Scientist: The target is the 3-hydroxyisobutyrate dehydrogenase-like NAD-binding domain-containing protein from Corethron hystrix, possibly just one domain of it.
Target sequence: MCHQLLAGVHICAAAETLSLAAKAGVDPDQMYKVVSGAAGDSWMFQDRGKRMIETADPSTMMKLNDHVKDLANINQEAIELMCHTPLTSAALQQFVAAEALGLGTSDDSTVVKAYERISGVPVCNRDHELKDEKKNEWGGQSTTHLL
Starting binder, 94 residues: NVKEAFEKLDGASKEEQLAFSLEMKDYHYENIDEHKQFLIKNRGYSEARADKFMKSMDAIDEVLQDFAKNGAKKEAVRLMYLTLKFQMTFILGQ

Predicted starting complex, target first:
């Protein structure tokens, strides 16, 4: 249970930090390298963060809805112990949001799409061949809409 | 110290923050052996883990050099300025 808590939280933290970088105008590929090996790094950040920046359409390695089930179970066990787990609850809501978008059977790294839906800026830009002279305004000028 | 120098610039313009960030990256490379040894001796890092941390610093330098050459939004400069502040205070024990 404690490992699944960390896994779910770290995947959401990866999505959130890469989304923040994209929104600020820092290339998520570059921010991935910055975080990898730094004190804020984790195994899940490197593994799932890499999937987030490499492709908008990953193959399913682990279903997103498995995190919904696991984090809900952790919350239930924590209540029985009277141990508060607010990060678990926050991460659960992100996976629930992604499941509501229809991503429940998609790879768990697609939780980043819940972040992109709100921010309006993609984390993955490798599916776009049109890198033009707007490097200074990474992602912020895109007319591509995330549904 | 370095942390206090950063803190004085937390509200500065993007031009001041970028200039200071580039200066601090130069300072890092002038003292890279000391910064690596601090990680190993004082943070308990293996040589391999310390080398990965130095790769993170290289990635920050790449971003800052790109900003200097091509320009950047205030928000991007501020993000990297704060990132460098954290990394520098971490490797200096401040």
């Amino acid at each position: 249970m404690c490992h699944q808590l960390l896994a779910g939280v770290h995947i959401c933290a990866a999505a959130e930090t890469l989304s923040l970088a994209a929104k600020a105008g820092v290339d998520p590929d570059q921010m991935y390298k910055v975080v990898s090996g730094a004190a804020g790094d984790s195994w899940m950040f490197q593994d799932r963060g890499k999937r987030m920046i490499e492709t908008a359409d990953p193959s399913t390695m682990m279903k997103l809805n498995d995190h919904v089930k696991d984090l809900a179970n952790i919350n239930q066990e924590a209540i029985e112990l009277m141990c508060h787990t607010p990060l678990t609850s926050a991460a659960l809501q992100q996976f629930v949001a992604a499941e509501a978008l229809g991503l429940g059977t998609s790879d768990d790294s697609t939780v980043v799409k819940a972040y992109e839906r709100i921010s309006g800026v993609p984390v993955c830009n490798r599916d776009h061949e049109l890198k033009d002279e707007k490097k200074n305004e990474w992602g912020g000028q895109s007319t591509t809409h995330l549904l | 110290n370095v942390k206090e120098a950063f803190e004085k610039l937390d509200g500065a313009s993007k031009e001041e923050q970028l200039a200071f960030s580039l200066e601090m990256k130069d300072y890092h490379y002038e003292n890279i052996d000391e910064h690596k040894q601090f990680l190993i001796k004082n943070r308990g890092y293996s040589e391999a883990r310390a080398d990965k941390f130095m790769k993170s610093m290289d990635a920050i330098d790449e971003v800052l050099q790109d900003f200097a050459k091509n320009g950047a939004k205030k928000e991007a400069v501020r993000l990297m300025y704060l990132t460098l502040k954290f990394q520098m205070t971490f490797i200096l024990g401040q």
Structures and outcomes alike are computed, not measured: each change is judged by how a structure prediction model rates the resulting interface. The first variant puts aspartate in place of Lys52, arginine in place of Glu62 (both helix 3) and proline in place of Leu79 (helix 4). Is it predicted to be a stronger binder than the reference, here the starting design?

Colleague: No, it is predicted to be far weaker, so the starting design remains the reference. There, Leu79 sits against the target's Ala21, Ala24, Val26 and Met31, while Lys52 only grazes Ser36 and Gly37 and Glu62 has no lasting contact. With all three substitutions, the model finds no reliable placement for the binder. Proline tends to disrupt helices, which may contribute, but the three changes can't be separated.

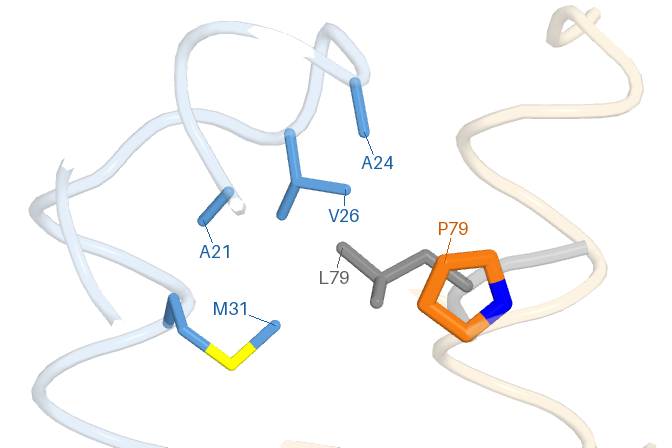
Proline in place of Leu79, with the old side chain in gray, the new one in orange and the target's Ala21, Ala24, Val26 and Met31 in blue. Only one of the repeated predictions is pictured each time, with dashes for its possible hydrogen bonds; the text follows the consensus of the predictions, so the two can differ.

Scientist: Next, leucine in place of Ala59 on helix 3, together with glutamate in place of Phe86 on helix 4. Do these substitutions weaken the predicted interaction?

Colleague: Yes, the model has them weakening it greatly, and the reference stands. Ala59 rests on the target's Lys33 and Val34, and Phe86 on its Ala39. In the variant, neither contact can be read with confidence. Glutamate puts a charge where an aromatic ring met a nonpolar alanine, a plausible problem, though the larger leucine could be to blame as well.

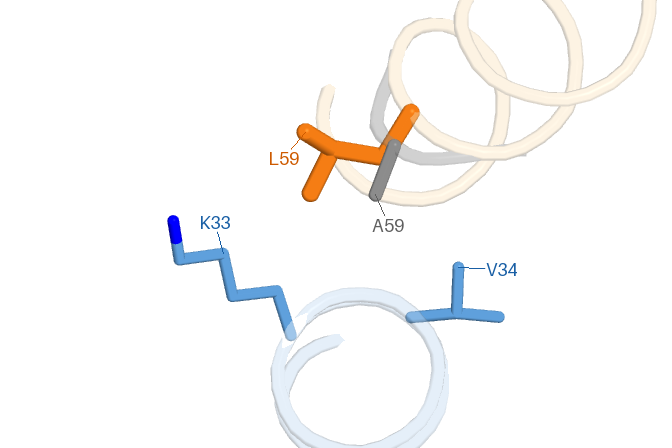
Leucine in place of Ala59, near the target's Lys33 and Val34.

Scientist: Now tryptophan in place of Phe53 on helix 3, glutamate in place of Lys73 in the loop before helix 4, and lysine in place of Leu79. Does predicted binding rise?

Colleague: No, it is expected to fall a long way, and the starting design is kept. Phe53 covers the target's Ala38, Lys73 lightly touches Lys23, Ala24 and Gly25, and Leu79 fills its nonpolar patch. None of this survives as a trustworthy interface. A charged lysine probably suits that patch poorly, but this trio doesn't show which substitution matters most.

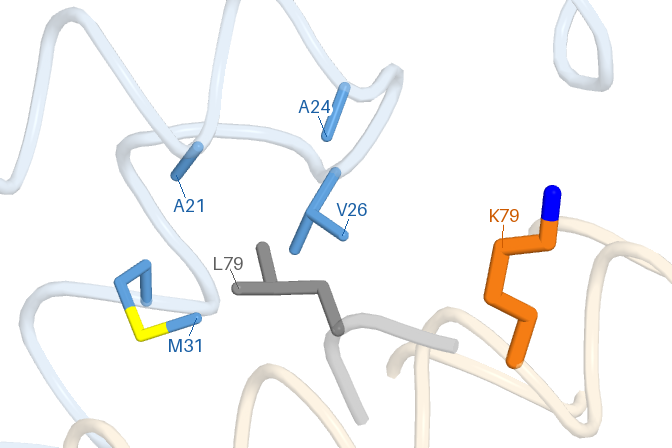
Lysine in place of Leu79, with the variant laid onto the earlier design's pose, near the target's Ala21, Ala24, Val26 and Met31.

Scientist: Take lysine in place of Ala68, late in helix 3, and isoleucine in place of Thr83 on helix 4. How would they change the binder's predicted engagement with the target?

Colleague: They are predicted to strengthen it plainly, and both carry forward into a new reference. Residue 68 has no lasting target contact before or after. Thr83 only brushes the target's Val34, whereas Ile83 lies firmly against Val34 and Met31. Swapping a partly polar side chain for a nonpolar one plausibly suits those neighbors. Elsewhere, Lys73 gains a hydrogen bond to the backbone of the target's Lys23, Met80 reaches Val34 and Gln87 reaches Ala38, while Leu79 gives up Val26. The pair came together, so the credit stays shared.

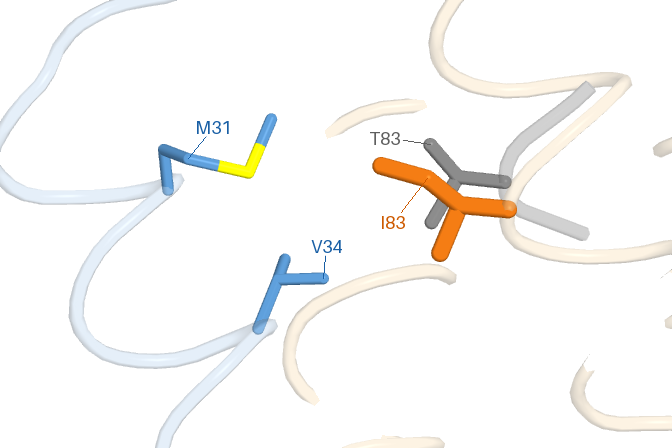
Isoleucine in place of Thr83, near the target's Met31 and Val34.

Scientist: On that new reference, alanine in place of Phe53. Does it improve predicted binding?

Colleague: Yes, plainly, so Ala53 joins Lys68 and Ile83 in the reference. Phe53 covers the target's Ala38; Ala53 merely grazes Gly37. In exchange, Ser56 now contacts Gly37 and Ile91 contacts Ala39, although Phe90 lets go of Ala39. Perhaps the smaller side chain lets its neighbors settle closer. At any rate, the large ring isn't needed here in the model.

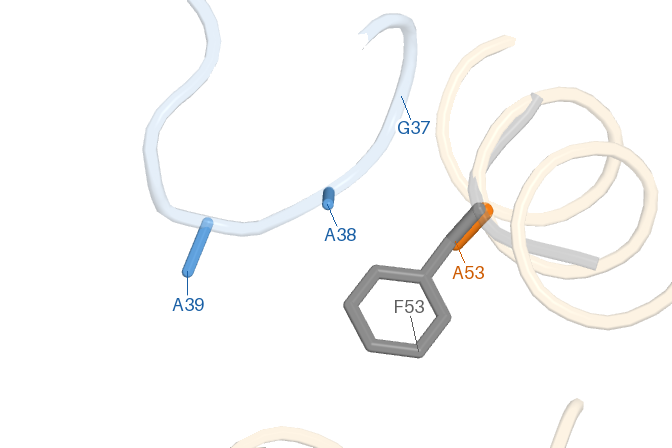
Alanine in place of Phe53, near the target's Gly37, Ala38 and Ala39.

Scientist: Consider threonine in place of Ser56 on helix 3, with lysine in place of Leu79 and histidine in place of Met80 on helix 4. Is this variant a stronger predicted binder than the reference?

Colleague: No, the prediction is far weaker, and the reference is unchanged. In it, Ser56 hydrogen-bonds to the backbone of the target's Val34 and touches Gly37 and Ala38. Leu79 lies on Met31, and Met80 on Val26 and Val34. The variant has no dependable pose. Two nonpolar side chains giving way to polar ones on a nonpolar surface is a likely factor, but the substitutions are not isolated.

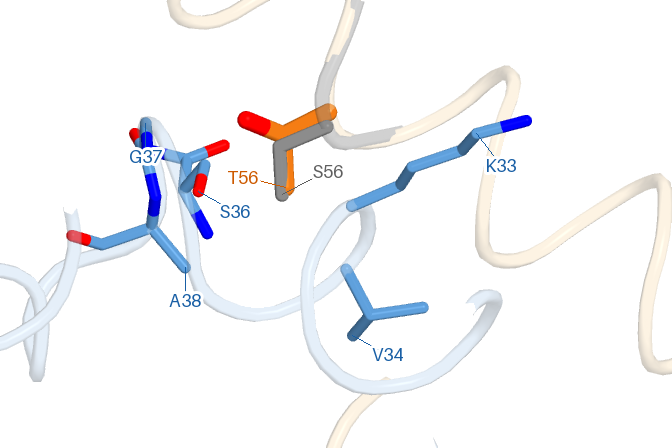
Threonine in place of Ser56, with the variant laid onto the earlier design's pose, near the target's Lys33, Val34, Ser36, Gly37 and Ala38.

Scientist: A single substitution next: serine in place of Lys73 in the loop. Does it weaken the modelled interaction?

Colleague: Yes, it is predicted to weaken it, plainly rather than drastically, so Lys73 stays. Lysine's side chain hydrogen-bonds to the backbone of the target's Lys23; serine's bonds to the backbone of Ala24 instead. A hydrogen bond is therefore still present, but the shorter, uncharged side chain seems a poorer substitute.

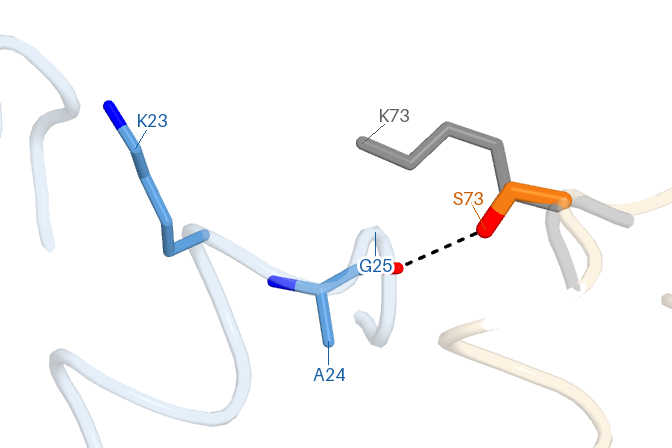
Serine in place of Lys73, near the target's Lys23, Ala24 and Gly25.

Scientist: Same position, now glutamate in place of Lys73 and nothing else. Does predicted binding rise?

Colleague: No, it is predicted to fall sharply, and the reference keeps Lys73. Glutamate has no lasting target contact, so the hydrogen bond to Lys23's backbone disappears. Further off, Ser56 loses Gly37, and both Met80 and Ile83 lose Val34. Reversing the charge appears to cost more here than removing it did with serine.

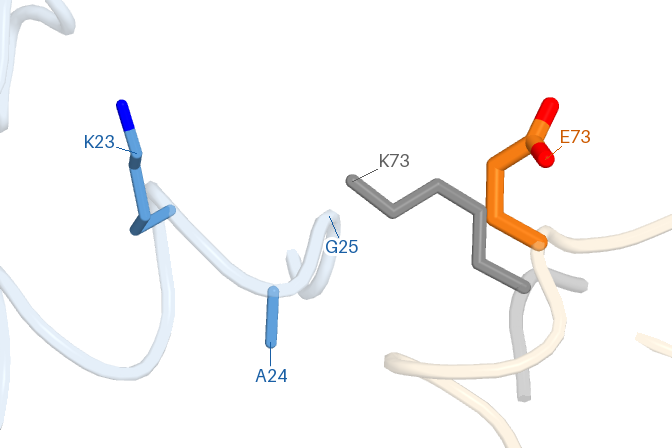
Glutamate in place of Lys73, near the target's Lys23, Ala24 and Gly25.

Scientist: Then threonine in place of Asp66 on helix 3, plus leucine in place of Ala76 on helix 4. How would these change predicted engagement?

Colleague: They are expected to weaken it severely, so neither is kept. Asp66 only skims the target's Gln30. Ala76 is more involved: its backbone hydrogen-bonds with the backbone of Ala24, and it sits against Gly25. The variant has no pose worth trusting. A bulkier side chain may not fit so close to the target, though Asp66 changed too.

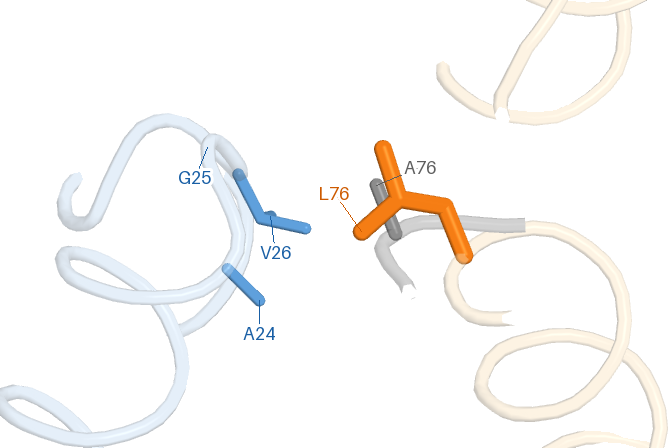
Leucine in place of Ala76, near the target's Ala24, Gly25 and Val26.

Scientist: At the very start of the chain, serine in place of Asn1. Does that improve predicted binding?

Colleague: No, it is predicted to be roughly neutral, and the reference stays as it was. Neither asparagine nor serine makes a lasting contact with the target, which fits a swap between two small polar residues away from the interface.

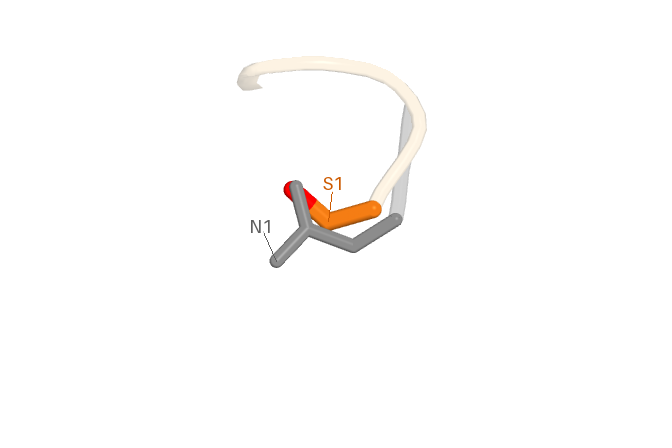
Serine in place of Asn1, with no target residue close enough to be drawn.

Scientist: Back to helix 3, with glutamate in place of Ala59 as the only substitution. Is this variant predicted to be a stronger binder than the reference?

Colleague: No, far weaker by prediction, and Ala59 remains. Glu59 still touches the target's Lys33 and Val34, just as alanine does, and its charge is opposite to Lys33's. Even so, Met80 and Ile83 lose Val34, and Gln87 loses its hydrogen bond to the backbone of Ala39. The larger side chain may be crowding a close contact, at the expense of its neighbors.

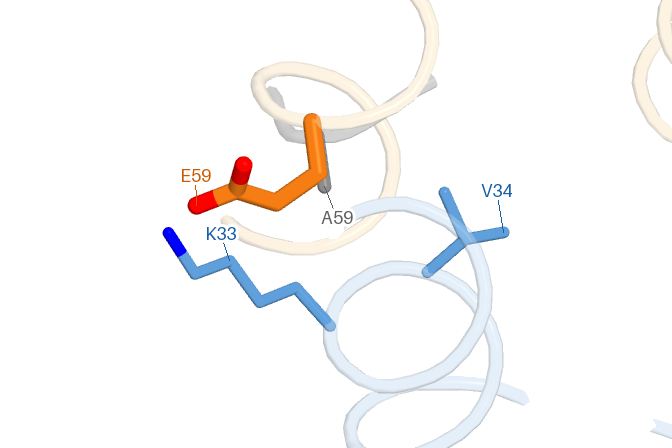
Glutamate in place of Ala59, near the target's Lys33 and Val34.

Scientist: Threonine in place of Ser56 again, this time alone. Does it weaken the predicted interaction?

Colleague: Yes, greatly, according to the model, so Ser56 is retained. The side chain's hydrogen bond moves from the backbone of the target's Val34 to that of Ala38. Glu62 picks up a salt bridge with Lys33, but Met80 and Ile83 lose Val34 and Gln87 loses Ala38. Threonine keeps serine's hydroxyl and adds a methyl group, so the extra bulk is the likelier culprit.

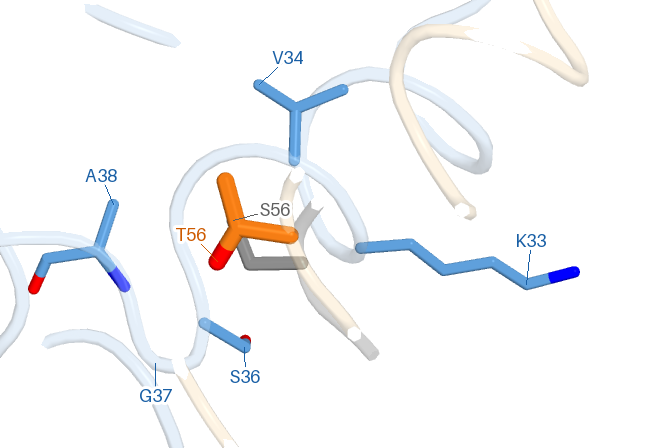
Threonine in place of Ser56, near the target's Lys33, Val34, Ser36, Gly37 and Ala38.

Scientist: Three nonpolar replacements together: isoleucine in place of Val63, valine in place of Asp66 and isoleucine in place of Ala76. Does predicted binding rise?

Colleague: No, it is predicted to drop heavily, and all three are set aside. In the reference, Val63 contacts the target's Gln30, Asp66 skims the same residue, and Ala76 holds its place beside Ala24 and Gly25. The variant yields no convincing interface. Added bulk at Ala76 is again a candidate, still not separated from the other two changes.

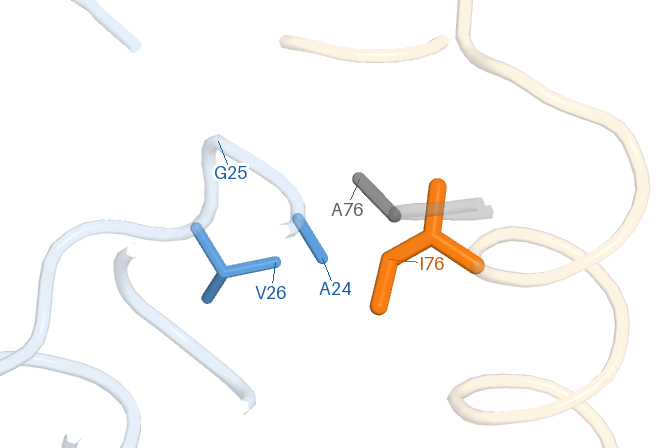
Isoleucine in place of Ala76, near the target's Ala24, Gly25 and Val26.

Scientist: Now arginine in place of Lys73, glycine in place of Glu75 and leucine in place of Ile83. How would they change the predicted engagement?

Colleague: They are predicted to weaken it, by a plain margin, so the reference holds. Arg73 only grazes Ala22 through Gly25 of the target, without lysine's hydrogen bond. Gly75, which has no side chain to offer, barely meets Ala24, where Glu75 made firm contact. Leu83 keeps both Met31 and Val34. Leu79 loses Met31, Met80 loses Val34 and Gln87 loses Ala38. The loss can't be pinned on one substitution.

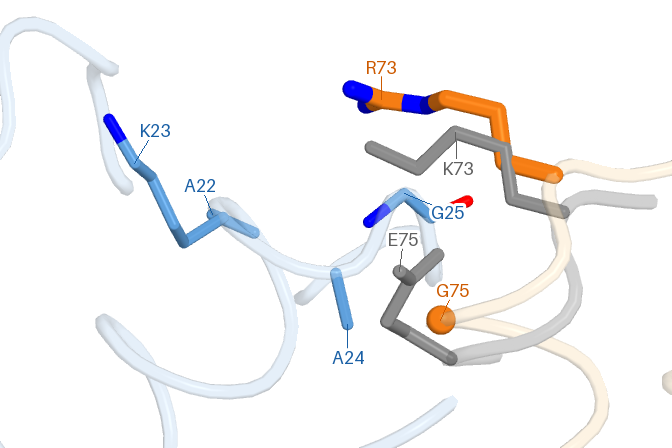
Arginine in place of Lys73 and glycine in place of Glu75, near the target's Ala22, Lys23, Ala24 and Gly25.

Scientist: On helix 3, glutamate in place of Lys52, asparagine in place of Ser56 and aspartate in place of Glu62. Does this set improve predicted binding?

Colleague: No, it makes predicted binding plainly worse, and none is adopted. Glu52 gains a firmer contact with the target's Gly37, and residue 62 skims Gln30 either way. Asn56 keeps Ala38 but loses both Gly37 and the hydrogen bond to Val34's backbone. Met80 and Ile83 also lose Val34, and Gln87 loses Ala38. Asparagine is larger than serine, which may matter, but it was not tested alone.

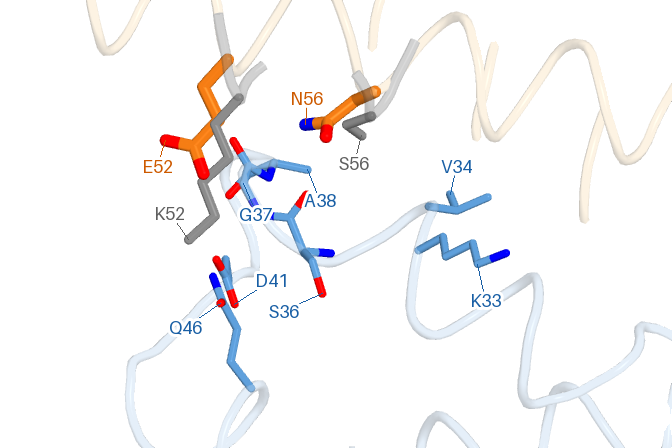
Asparagine in place of Ser56 and glutamate in place of Lys52, near the target's Lys33, Val34, Ser36, Gly37, Ala38, Asp41 and Gln46.

Scientist: Arginine in place of Lys73 once more, now with glycine in place of Gln87 on helix 4. Is the variant a stronger predicted binder than the reference?

Colleague: No, it is predicted to be far weaker, and the reference is untouched. Arg73 keeps the hydrogen bond to the backbone of the target's Lys23. Gln87 normally touches Ala38 and hydrogen-bonds to the backbone of Ala39; glycine, lacking a side chain, does neither. Met80 and Ile83 also lose Val34, and Ile91 loses Ala39. The contacts point towards position 87, without proving it.

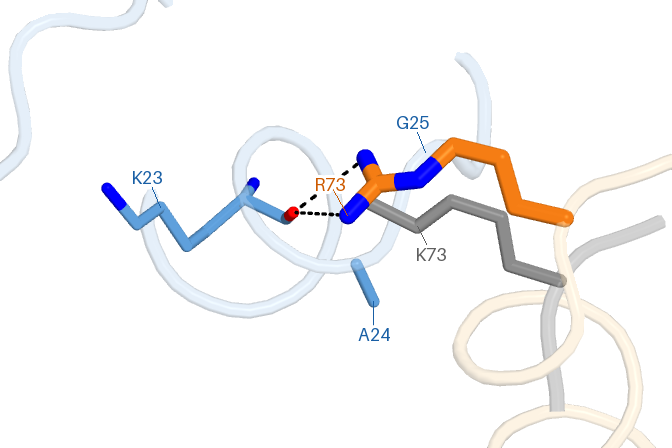
Arginine in place of Lys73, near the target's Lys23, Ala24 and Gly25.

Scientist: Phenylalanine in place of Ala76, on its own. Does it weaken the modelled interaction?

Colleague: Yes, drastically, by prediction, so Ala76 stays. The reference has alanine's backbone hydrogen-bonded to that of the target's Ala24, with Gly25 close by; the variant has no credible pose. This time the substitution is isolated, and a large ring probably has no room there.

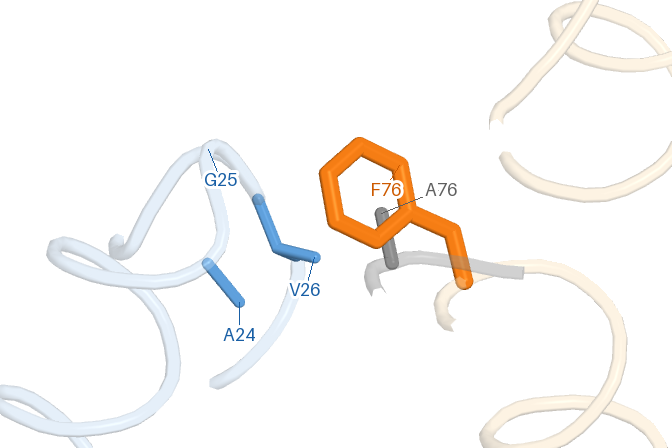
Phenylalanine in place of Ala76, near the target's Ala24, Gly25 and Val26.

Scientist: Methionine in place of Lys25 on helix 2, alanine in place of Lys52 on helix 3 and leucine in place of Arg78 on helix 4. Does predicted binding rise?

Colleague: Yes, it is predicted to rise plainly, and all three enter the reference. The contacts don't explain why. Residues 25 and 78 have no lasting target contact before or after, and residue 52 grazes Ser36 and Gly37 either way. The three substitutions remove three positive charges, but whether that matters, or which one helps, is unresolved.

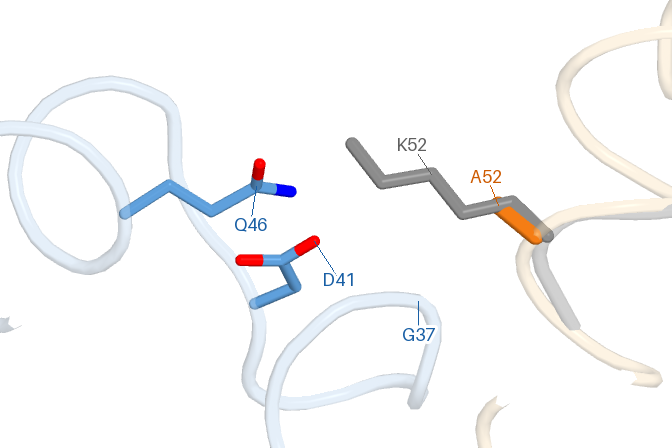
Alanine in place of Lys52, near the target's Gly37, Asp41 and Gln46.

Scientist: Which design is the overall best, then?

Colleague: This last one. It combines Met25, Ala52, Ala53, Lys68, Leu78 and Ile83, and it is predicted to be far stronger than the starting design, with a confidently modelled interface.
Final binder: NVKEAFEKLDGASKEEQLAFSLEMMDYHYENIDEHKQFLIKNRGYSEARADAAMKSMDAIDEVLQDFKKNGAKKEAVLLMYLILKFQMTFILGQ

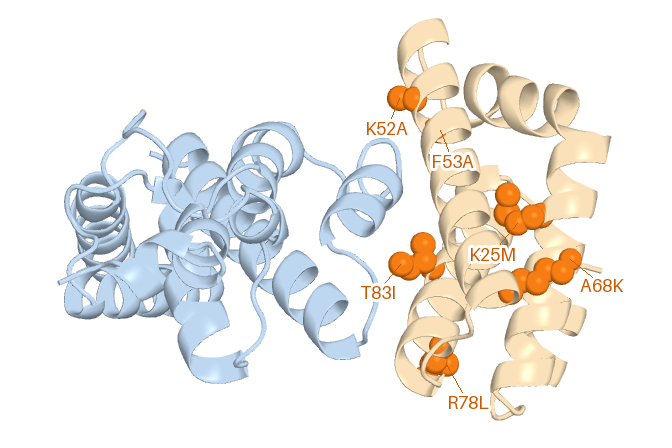
The whole final complex, with the target in pale blue, the binder in pale orange and the side chains that differ from the start as orange spheres.

Scientist: So what does this target want from a binder?

Colleague: The predictions favor two helices, 3 and 4, laid closely against a mostly nonpolar surface, with small residues at the tightest points. Ala76 should stay small: phenylalanine alone is predicted to be ruinous, and leucine and isoleucine fail in combinations. Ala59 also looks best small, since glutamate alone fares badly even while touching the same target residues. Ser56 should remain serine, whose side chain bonds to Val34's backbone; threonine alone is far worse. At position 53, alanine is preferred to phenylalanine.

Nonpolar side chains suit the stretch facing the target's Ala21, Met31 and Val34. That means Leu79, Met80 and Ile83, though the evidence for each comes only from combined changes. Phe86 against Ala39 carries the same caveat.

Polar side chains help where they reach the target's backbone. Lys73 does so at Lys23, and both serine and glutamate are predicted to be worse, glutamate by far. Arginine there remains unsettled. Gln87 appears to do similar work at Ala39, and glycine is a poor bet.

What to avoid, then, is bulk at 56, 59 and 76, negative charge at 73 and, more tentatively, polar or helix-disrupting residues at 79. Contacts alone are also an incomplete guide: the final gain came from positions that scarcely meet the target, and the model gives no clear reason for it.